Substitutions in a nanobody directed at a PadR N-terminal domain protein

The starting design is a nanobody (VHH) of 115 residues for which modelling finds no reliable placement on the target, a transcription regulator PadR N-terminal domain-containing protein from Planctomycetota. Nothing here is tested at the bench: all structures and effects on binding are computed.

Target sequence: MNLQNWETQLRKGLLEIVILNFLRKGRSHGYEMVRVLKGIEGLEMREGNIYPILSRLQSDGLVSSTTESSQDGPPRKYFELTAKGNSALAEMNAHWDKIVLSIERVRGK

Starting nanobody: EVQLVESGGGLVQAGESLRLSCAASGSIASMDMLGWYRQPPGKQREGVAAIYLGDMIAYAESVKGRFAISKANAKNTVYLQMNSLRPEDTAVYYCKVERGDDHYWGQGTQVTVSS

Backbone model:
């Protein structure tokens, strides 16, 4: 097993739940989301993975977007969870908690 | 320091198209925002279109479906394709780029749309 490949596969499985949890705190435009998530060590979140994931989540009905213009700034596209997205996230978080506990039980922690 | 020069403005009739270009003196690939603003006569400057880092694009409602922002990183150039122009699109158009707290503006190019 290649360790770098294992890490890559692990992160791929987690990016959706990370983005959905970020949006649970409130709607956000894509620039702010990229700025904050890139700052989290170990996730390797980049604009190149964030926007394709948002597009897929929107296509699945979990996220919606709106565009707002302001007098002082550029137009901005905001993303937020739909009702379906909130429900899916609650199930994903519960499943994640179960996975974490199961892994720690095996590790002896 | 980044310098921006807009071009492509002019006088056109309603219904026609124009393409604006904004040439940057440095790399635009790392900018957080690349955008176009306009200032209509006697009004405040307003945002028109923006490309955010990672190629997310947003438009003001008044131009959506008629204008298209694009970029060519290899040429350090931002474009605004303006189709189906209306007299109310008459304005000085400005290019802007942002990186963190650094904001860079062009000098503007006049677009005049006659009926």
């Amino acid at each position: 097993m290649n360790l770098q490949n294992w890490e890559t596969q692990l992160r791929k499985g987690l990016l959706e739940i990370v983005i959905l949890n970020f949006l649970r705190k409130g709607r956000s435009h894509g620039y702010e989301m990229v700025r904050v998530l890139k700052g989290i060590e170990g996730l390797e979140m980049r604009e190149g993975n964030i926007y394709p994931i948002l597009s897929r989540l929107q296509s699945d009905g979990l996220v919606s977007s709106t565009t707002e213009s302001s007098q002082d700034g550029p137009p901005r596209k905001y993303f937020e969870l739909t009702a379906k997205g909130n429900s899916a996230l609650a199930e994903m978080n519960a499943h994640w908690d179960k996975i974490v506990l199961s892994i720690e039980r095996v590790r002896g922690k | 320091e980044v310098q921006l020069v807009e071009s492509g403005g002019g006088l056109v009739q309603a219904g026609e198209s124009l393409r604006l270009s904004c040439a940057a003196s440095g790399s635009i690939a790392s900018m957080d925002m690349l955008g176009w603003y306009r200032q209509p006569p006697g009004k405040q400057r307003e945002g028109v279109a923006a490309i955010y880092l990672g190629d997310m694009i947003a438009y003001a409602e008044s131009v959506k479906g008629r204008f298209a922002i694009s970029k060519a990183n290899a040429k350090n150039t931002v474009y605004l394709q303006m189709n189906s122009l209306r007299p109310e699109d008459t304005a000085v158009y400005y290019c802007k780029v942002e990186r963190g707290d650094d904001h860079y503006w062009g000098q503007g190019t006049q677009v005049t749309v006659s009926s």

Numbering is sequential along each chain and follows no antibody scheme. All substitutions are in the binder. Each trial modifies the best design so far, called the reference, and is compared with it.

Trial 1. D32F in CDR1 with L53M in CDR2 is predicted to produce looser binding than the starting design. An acid gives way to an aromatic ring, and a branched side chain to a flexible one. Neither design settles on the target, so contacts cannot explain the difference. The reference is unchanged.

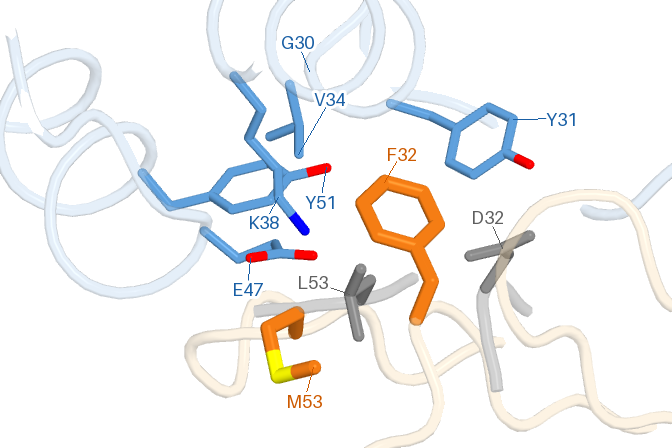
D32F and L53M near target Y31, V34, E47 and Y51, with old side chains gray, new ones orange and target residues blue. Dashes in these pictures mark polar contacts in a single prediction; some don't hold up in repeat predictions, and the text doesn't count them.

Trial 2. The A50I, L53S variant is predicted to bind less avidly than the reference. These CDR2 substitutions add hydrophobic bulk at 50 and remove it at 53. The binder still lacks a dependable orientation, leaving the cause open, and neither is kept.

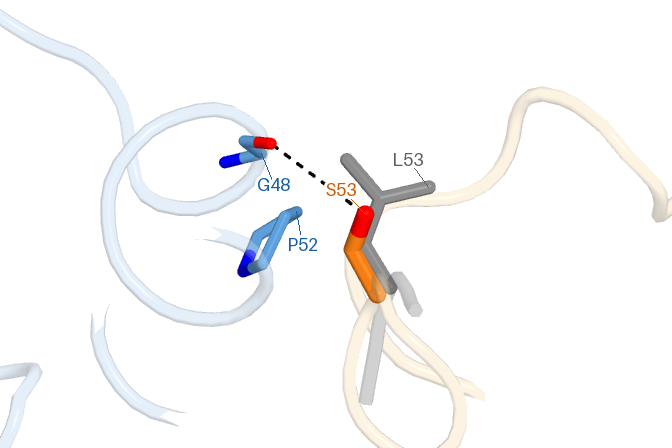
L53S with target G48 and P52, the old binder superimposed on the new pose.

Trial 3. The Y52W, Y59E variant, altered in CDR2, is expected to show stronger binding than the reference. A defined pose now emerges. Binder W52 lies against target Y31, P74 and R76 and hydrogen-bonds to the backbone of P75, while binder E59 only grazes target T67 and P75. A broad indole is well suited to aromatic and proline surfaces and could anchor the loop, although its effect is not separated from that of E59. This variant becomes the reference.

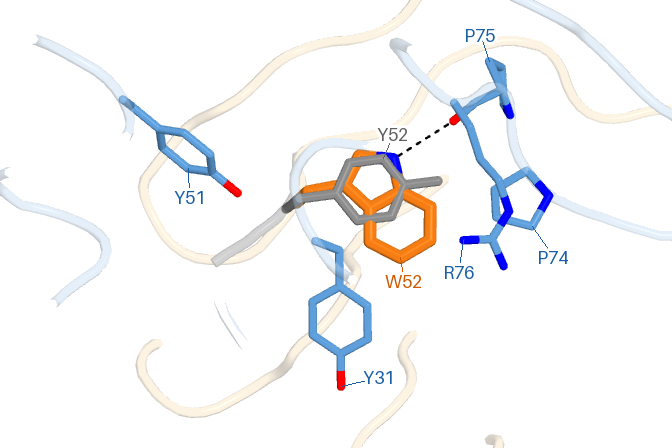
Y52W among target Y31, Y51, P74, P75 and R76.

Trial 4. Owing to L53F in CDR2, the complex is predicted to weaken. In the reference, binder L53 rests against target E47 and its backbone hydrogen-bonds to target Y51. With phenylalanine the pose becomes uncertain, suggesting that a larger, rigid ring fits poorly here. L53 stays.

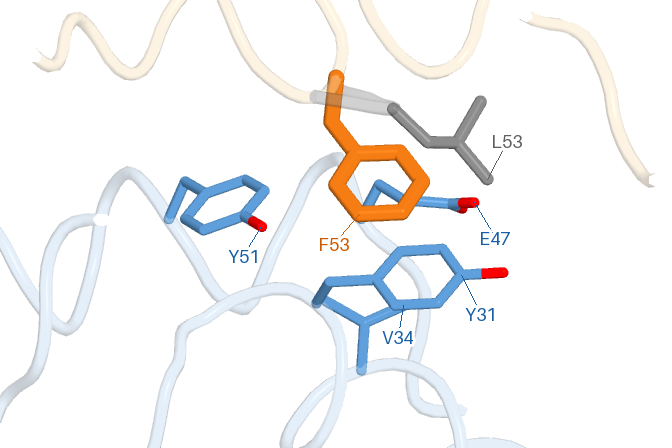
L53F beside target Y31, V34, E47 and Y51.

Trial 5. The complex with the binder bearing L53F and M56F is computed to be much looser than with the reference. Binder M56, also in CDR2, had fitted against target G30, Y51, K77 and F79; the variant has no reliable placement. The decline exceeds that for L53F alone, so a second ring probably compounds the poor fit. Both are discarded.

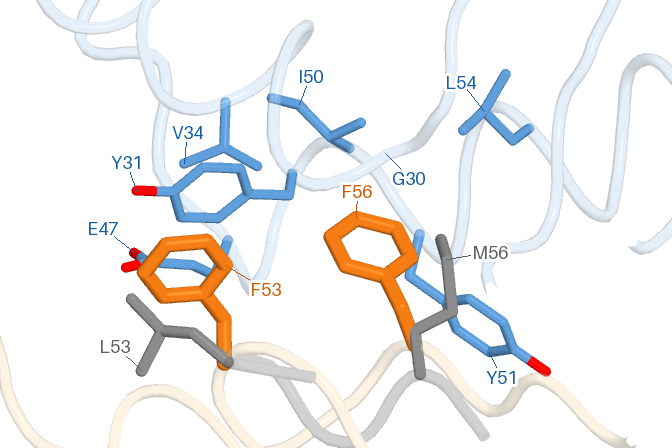
M56F and L53F with target G30, Y31, V34, E47 and Y51.

Trial 6. M31A in CDR1, with M56E and A58V in CDR2, produces tighter predicted binding than the reference. Binder position 31 has no persistent target contact before or after. E56 retains only Y51 from the methionine's partners, and V58 meets target P75 and R76 as alanine did, perhaps filling the space better. Elsewhere, binder A50 reaches target P75, and L53 gains target Y31 but loses its backbone hydrogen bond to Y51. Binder D32 also approaches the like-charged target E47. The benefit cannot be assigned to one substitution, and all three enter the new reference.

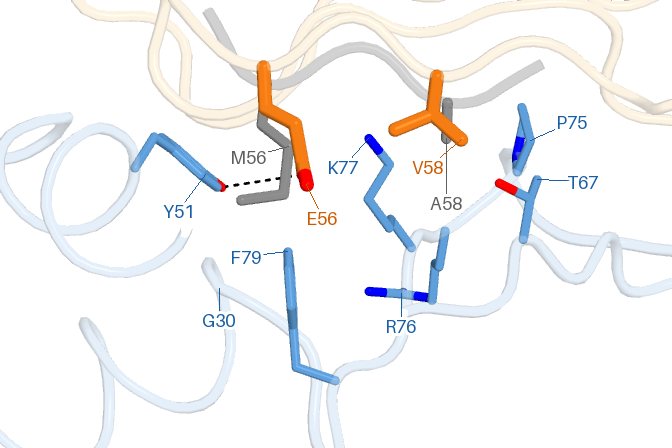
M56E and A58V with target Y51, P75, R76, K77 and F79.

Trial 7. The D55R variant is predicted to bind more avidly than the reference. At this CDR2 position, aspartate touched only target Y51 in a helix, whereas arginine also reaches the loop residues E47 and G48. The unfavorable approach of binder D32 to target E47 disappears. Greater reach and a positive charge beside an acidic residue plausibly account for the gain. R55 is carried forward in the new reference.

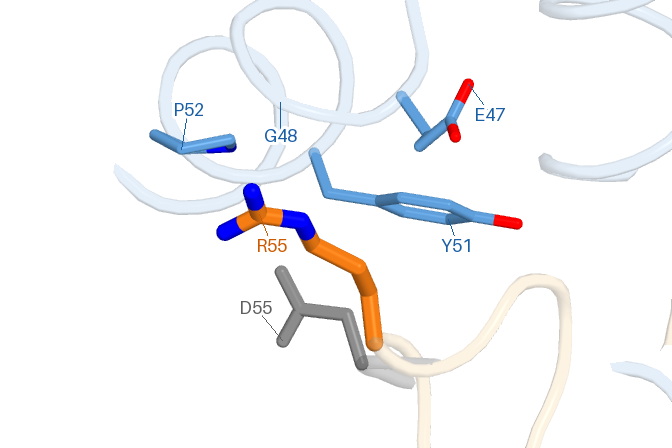
D55R beside target E47, G48, Y51 and P52.

Trial 8. The L53I, R55K variant is expected to show weaker binding than the reference. Binder L53 now spans target Y31, V34, E47 and Y51, and isoleucine gives up E47. Lysine at 55 keeps E47 and Y51 but misses G48. Since hydrophobicity and charge are preserved, side-chain shape seems to matter at one or both positions. Neither substitution is kept.

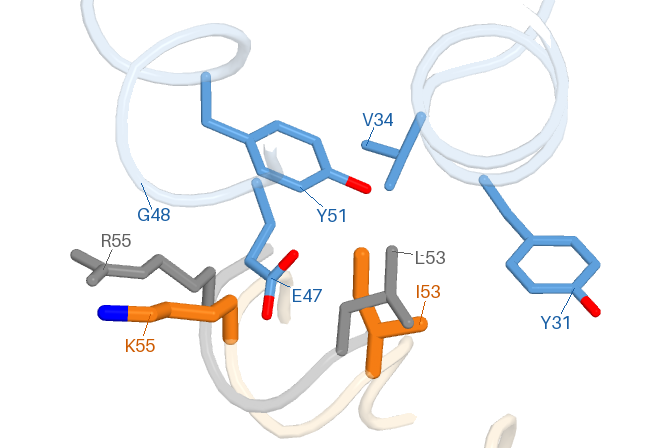
L53I and R55K with target Y31, V34, E47, G48 and Y51.

Trial 9. With D32M, E56W and E59N, the complex is predicted to weaken greatly. In the current reference, binder D32 packs against and hydrogen-bonds to target Y31, and E56 does the same with target Y51; E59 is peripheral. The variant removes all three carboxylates and has no well-defined pose. Losing these partners for the target tyrosines is a possible cause, as is the bulk of W56. The reference stands.

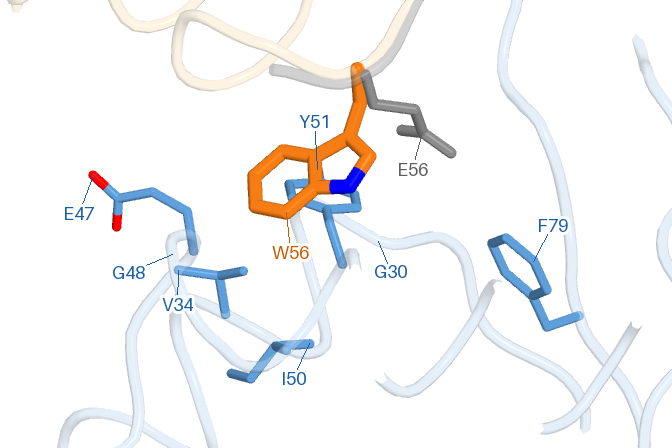
E56W near target G30, V34, Y51 and F79, the variant superimposed on the earlier pose.

Trial 10. The complex with the binder bearing L53T is modelled as far looser than with the reference. Threonine still touches target Y31 and E47 but loses V34 and Y51, both in helices. This lone substitution suggests that a short, polar side chain cannot cover the largely hydrophobic patch that leucine occupies. L53 is retained.

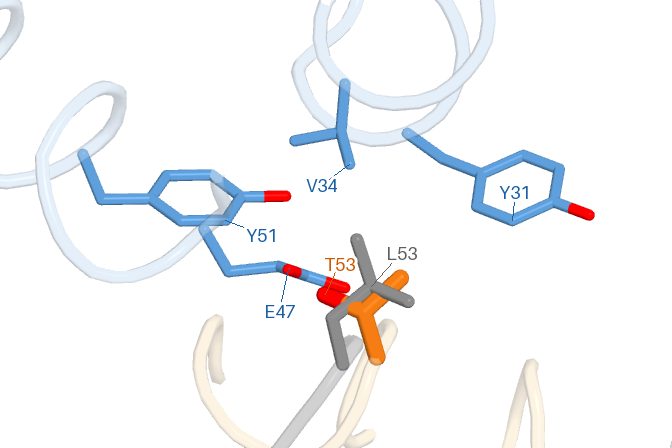
L53T with target Y31, V34, E47 and Y51.

Trial 11. L53W with R55K produces much looser predicted binding than the reference. The contacts of binder L53 and R55 around target E47 and Y51 give way to an uncertain pose. R55K was also present in the milder decline of trial 8, so tryptophan appears less acceptable than isoleucine at 53, probably because of its size. Neither is adopted.

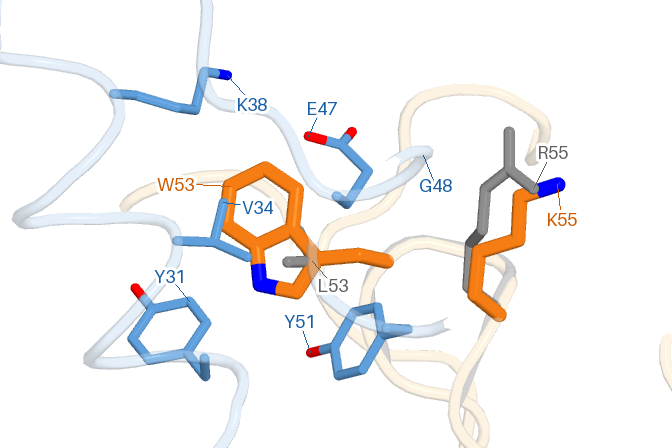
L53W and R55K near target Y31, V34, E47, G48 and Y51.

Trial 12. The E56I, V58G variant is predicted to bind far less avidly than the reference. Isoleucine cannot reproduce the side-chain hydrogen bond from binder E56 to target Y51, and glycine removes the side chain that lay against target P75, R76 and K77. Either loss could explain why the binder no longer finds a settled position. Both are dropped.

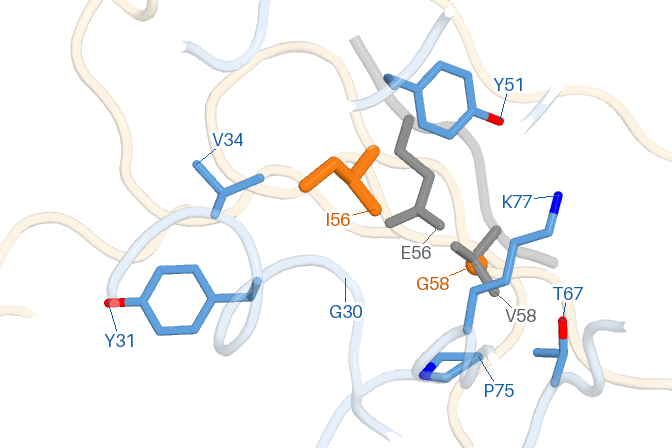
E56I and V58G with target Y51, T67, P75 and K77.

Trial 13. The M33V variant is expected to show binding on par with the reference. Both methionine and valine at this CDR1 position touch P74 in a target loop, so a smaller hydrophobic side chain appears sufficient. With no clear gain, M33 remains.

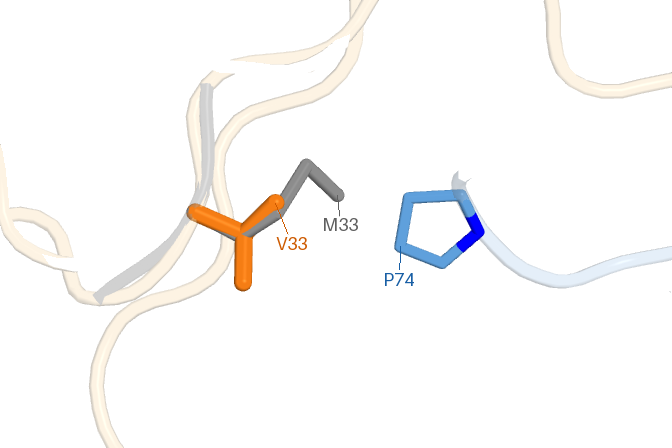
M33V beside target P74.

Trial 14. Owing to W52M, E56Q and V58M together, the complex is expected to weaken sharply. Methionine at 52 lacks the ring that covered target Y31, P74 and R76, and cannot replace its hydrogen bond. Glutamine removes the charge next to target Y51, and M58 lengthens the side chain facing P75. No reliable pose remains to distinguish these effects, and the reference is unchanged.

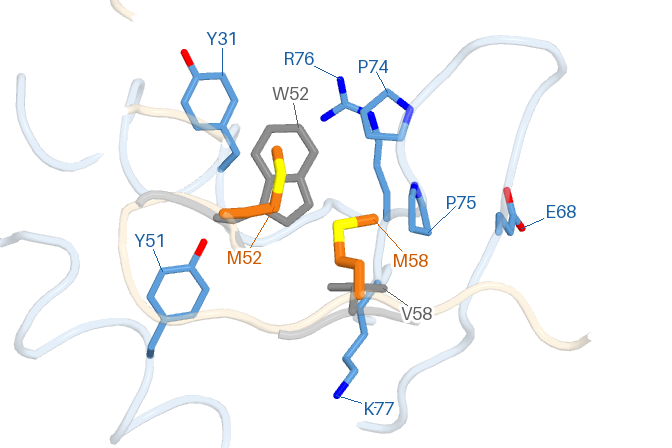
V58M and W52M near target Y31, P74, P75, R76 and K77, the variant superimposed on the earlier pose.

Trial 15. The complex with the binder bearing D32R, V58P and E59D is computed to be much looser than with the reference. Its geometry is unresolved. Arginine reverses the charge that faced target Y31, proline may distort the CDR2 backbone beside target P75 to K77, and aspartate shortens a side chain that only brushed T67 and P75. Their contributions are unknown, and none is kept.

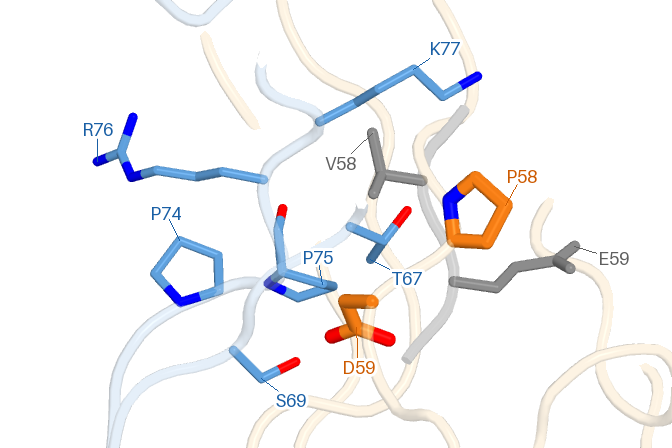
V58P and E59D near target T67, P75, R76 and K77, the variant superimposed on the earlier pose.

Trial 16. W52Y, R55Y and E56L together produce far looser predicted binding than the reference. The binder gives up its indole against target Y31 and P74, its positive charge near E47 and its hydrogen-bond partner for Y51. As in earlier designs with Y52, its placement is uncertain, though the other substitutions could also be responsible. The reference stands.

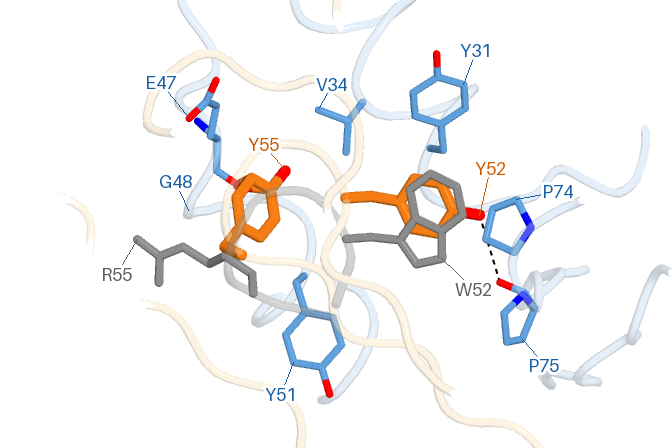
W52Y and R55Y with target Y31, E47, Y51, P74 and P75.

Trial 17. The D32Y, M33Y, W52L variant is predicted to bind much less avidly than the reference. Tyrosines replace the CDR1 residues that met target Y31 and P74, while leucine replaces the tryptophan that bridged those same residues. No dependable pose results, suggesting that rings added in CDR1 do not make up for the one removed from CDR2. All three are discarded.

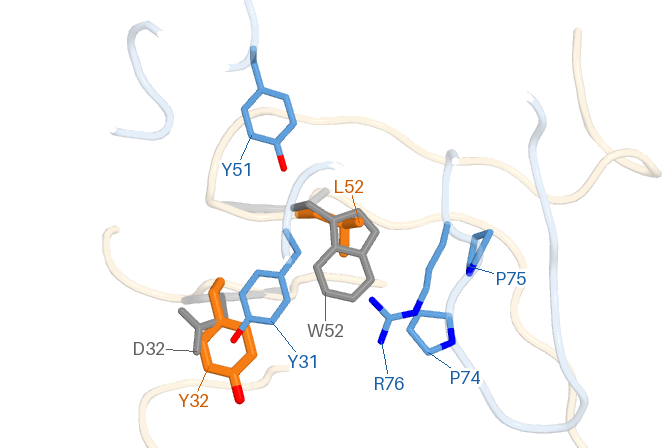
W52L and D32Y near target Y31, P74, P75 and R76, the variant superimposed on the earlier pose.

Trial 18. The variant with I57F in CDR2 and H103K in CDR3 is expected to show stronger binding than the reference. Neither position makes lasting contact with the target before or after, while binder R55 loses target G48 and binder V58 loses target K77. The contacts therefore do not explain the gain, which may arise indirectly through loop conformation or charge. Both substitutions are kept.

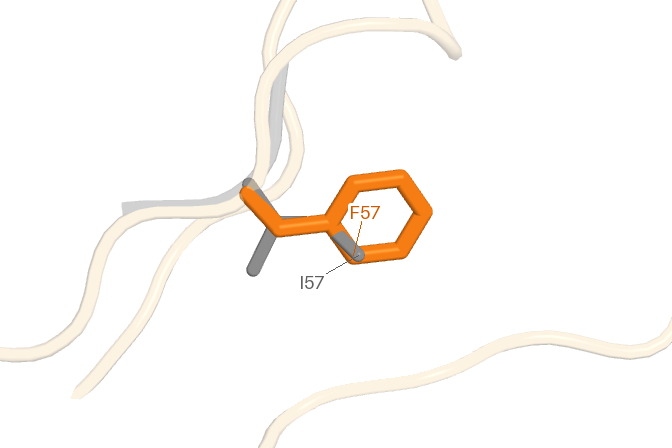
I57F, with no target residue close enough to be drawn.

The design from trial 18 is the best overall, carrying M31A, Y52W, D55R, M56E, I57F, A58V, Y59E and H103K. It is predicted to bind far better than the starting design, although its modelled interface is only moderately certain.

Final nanobody: EVQLVESGGGLVQAGESLRLSCAASGSIASADMLGWYRQPPGKQREGVAAIWLGREFVEAESVKGRFAISKANAKNTVYLQMNSLRPEDTAVYYCKVERGDDKYWGQGTQVTVSS

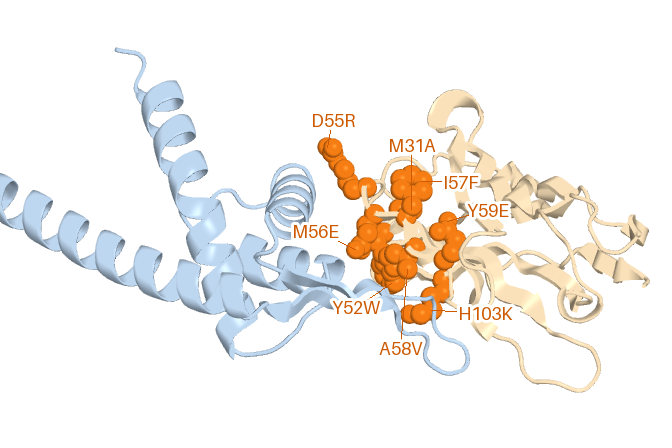
The final complex, with the target pale blue, the binder pale orange and side chains that differ from the start shown as orange spheres.

Against this target, the predictions favor an interface carried by CDR2, spanning the helical residues Y31, V34 and Y51 and the stretch from P74 to R76. At binder position 52 they favor tryptophan, which joins these two surfaces and hydrogen-bonds to the P75 backbone, though it is never varied alone. Position 53 favors a medium-sized hydrophobic side chain, specifically leucine: phenylalanine and threonine each fare worse on their own. Position 55 favors a long, positively charged arginine over aspartate beside target E47. Glutamate at 56, hydrogen-bonded to target Y51, and a compact valine at 58, against P75 and R76, are supported only in combination with other substitutions.

Around this core, binder D32 meets target Y31, and either methionine or valine at 33 serves against P74. Binder A50 touches target P75. The framework also contributes, with binder Y37 against target G73 and P74, Q44 hydrogen-bonded to Q71, and E61 against T67; these framework positions are not varied.

The predictions disfavor aromatic or small polar residues at 53 and an acid at 55. Less directly, because the evidence comes from combined substitutions, they argue against replacing W52 or D32, introducing large hydrophobic side chains at 56, and placing glycine, proline or methionine at 58.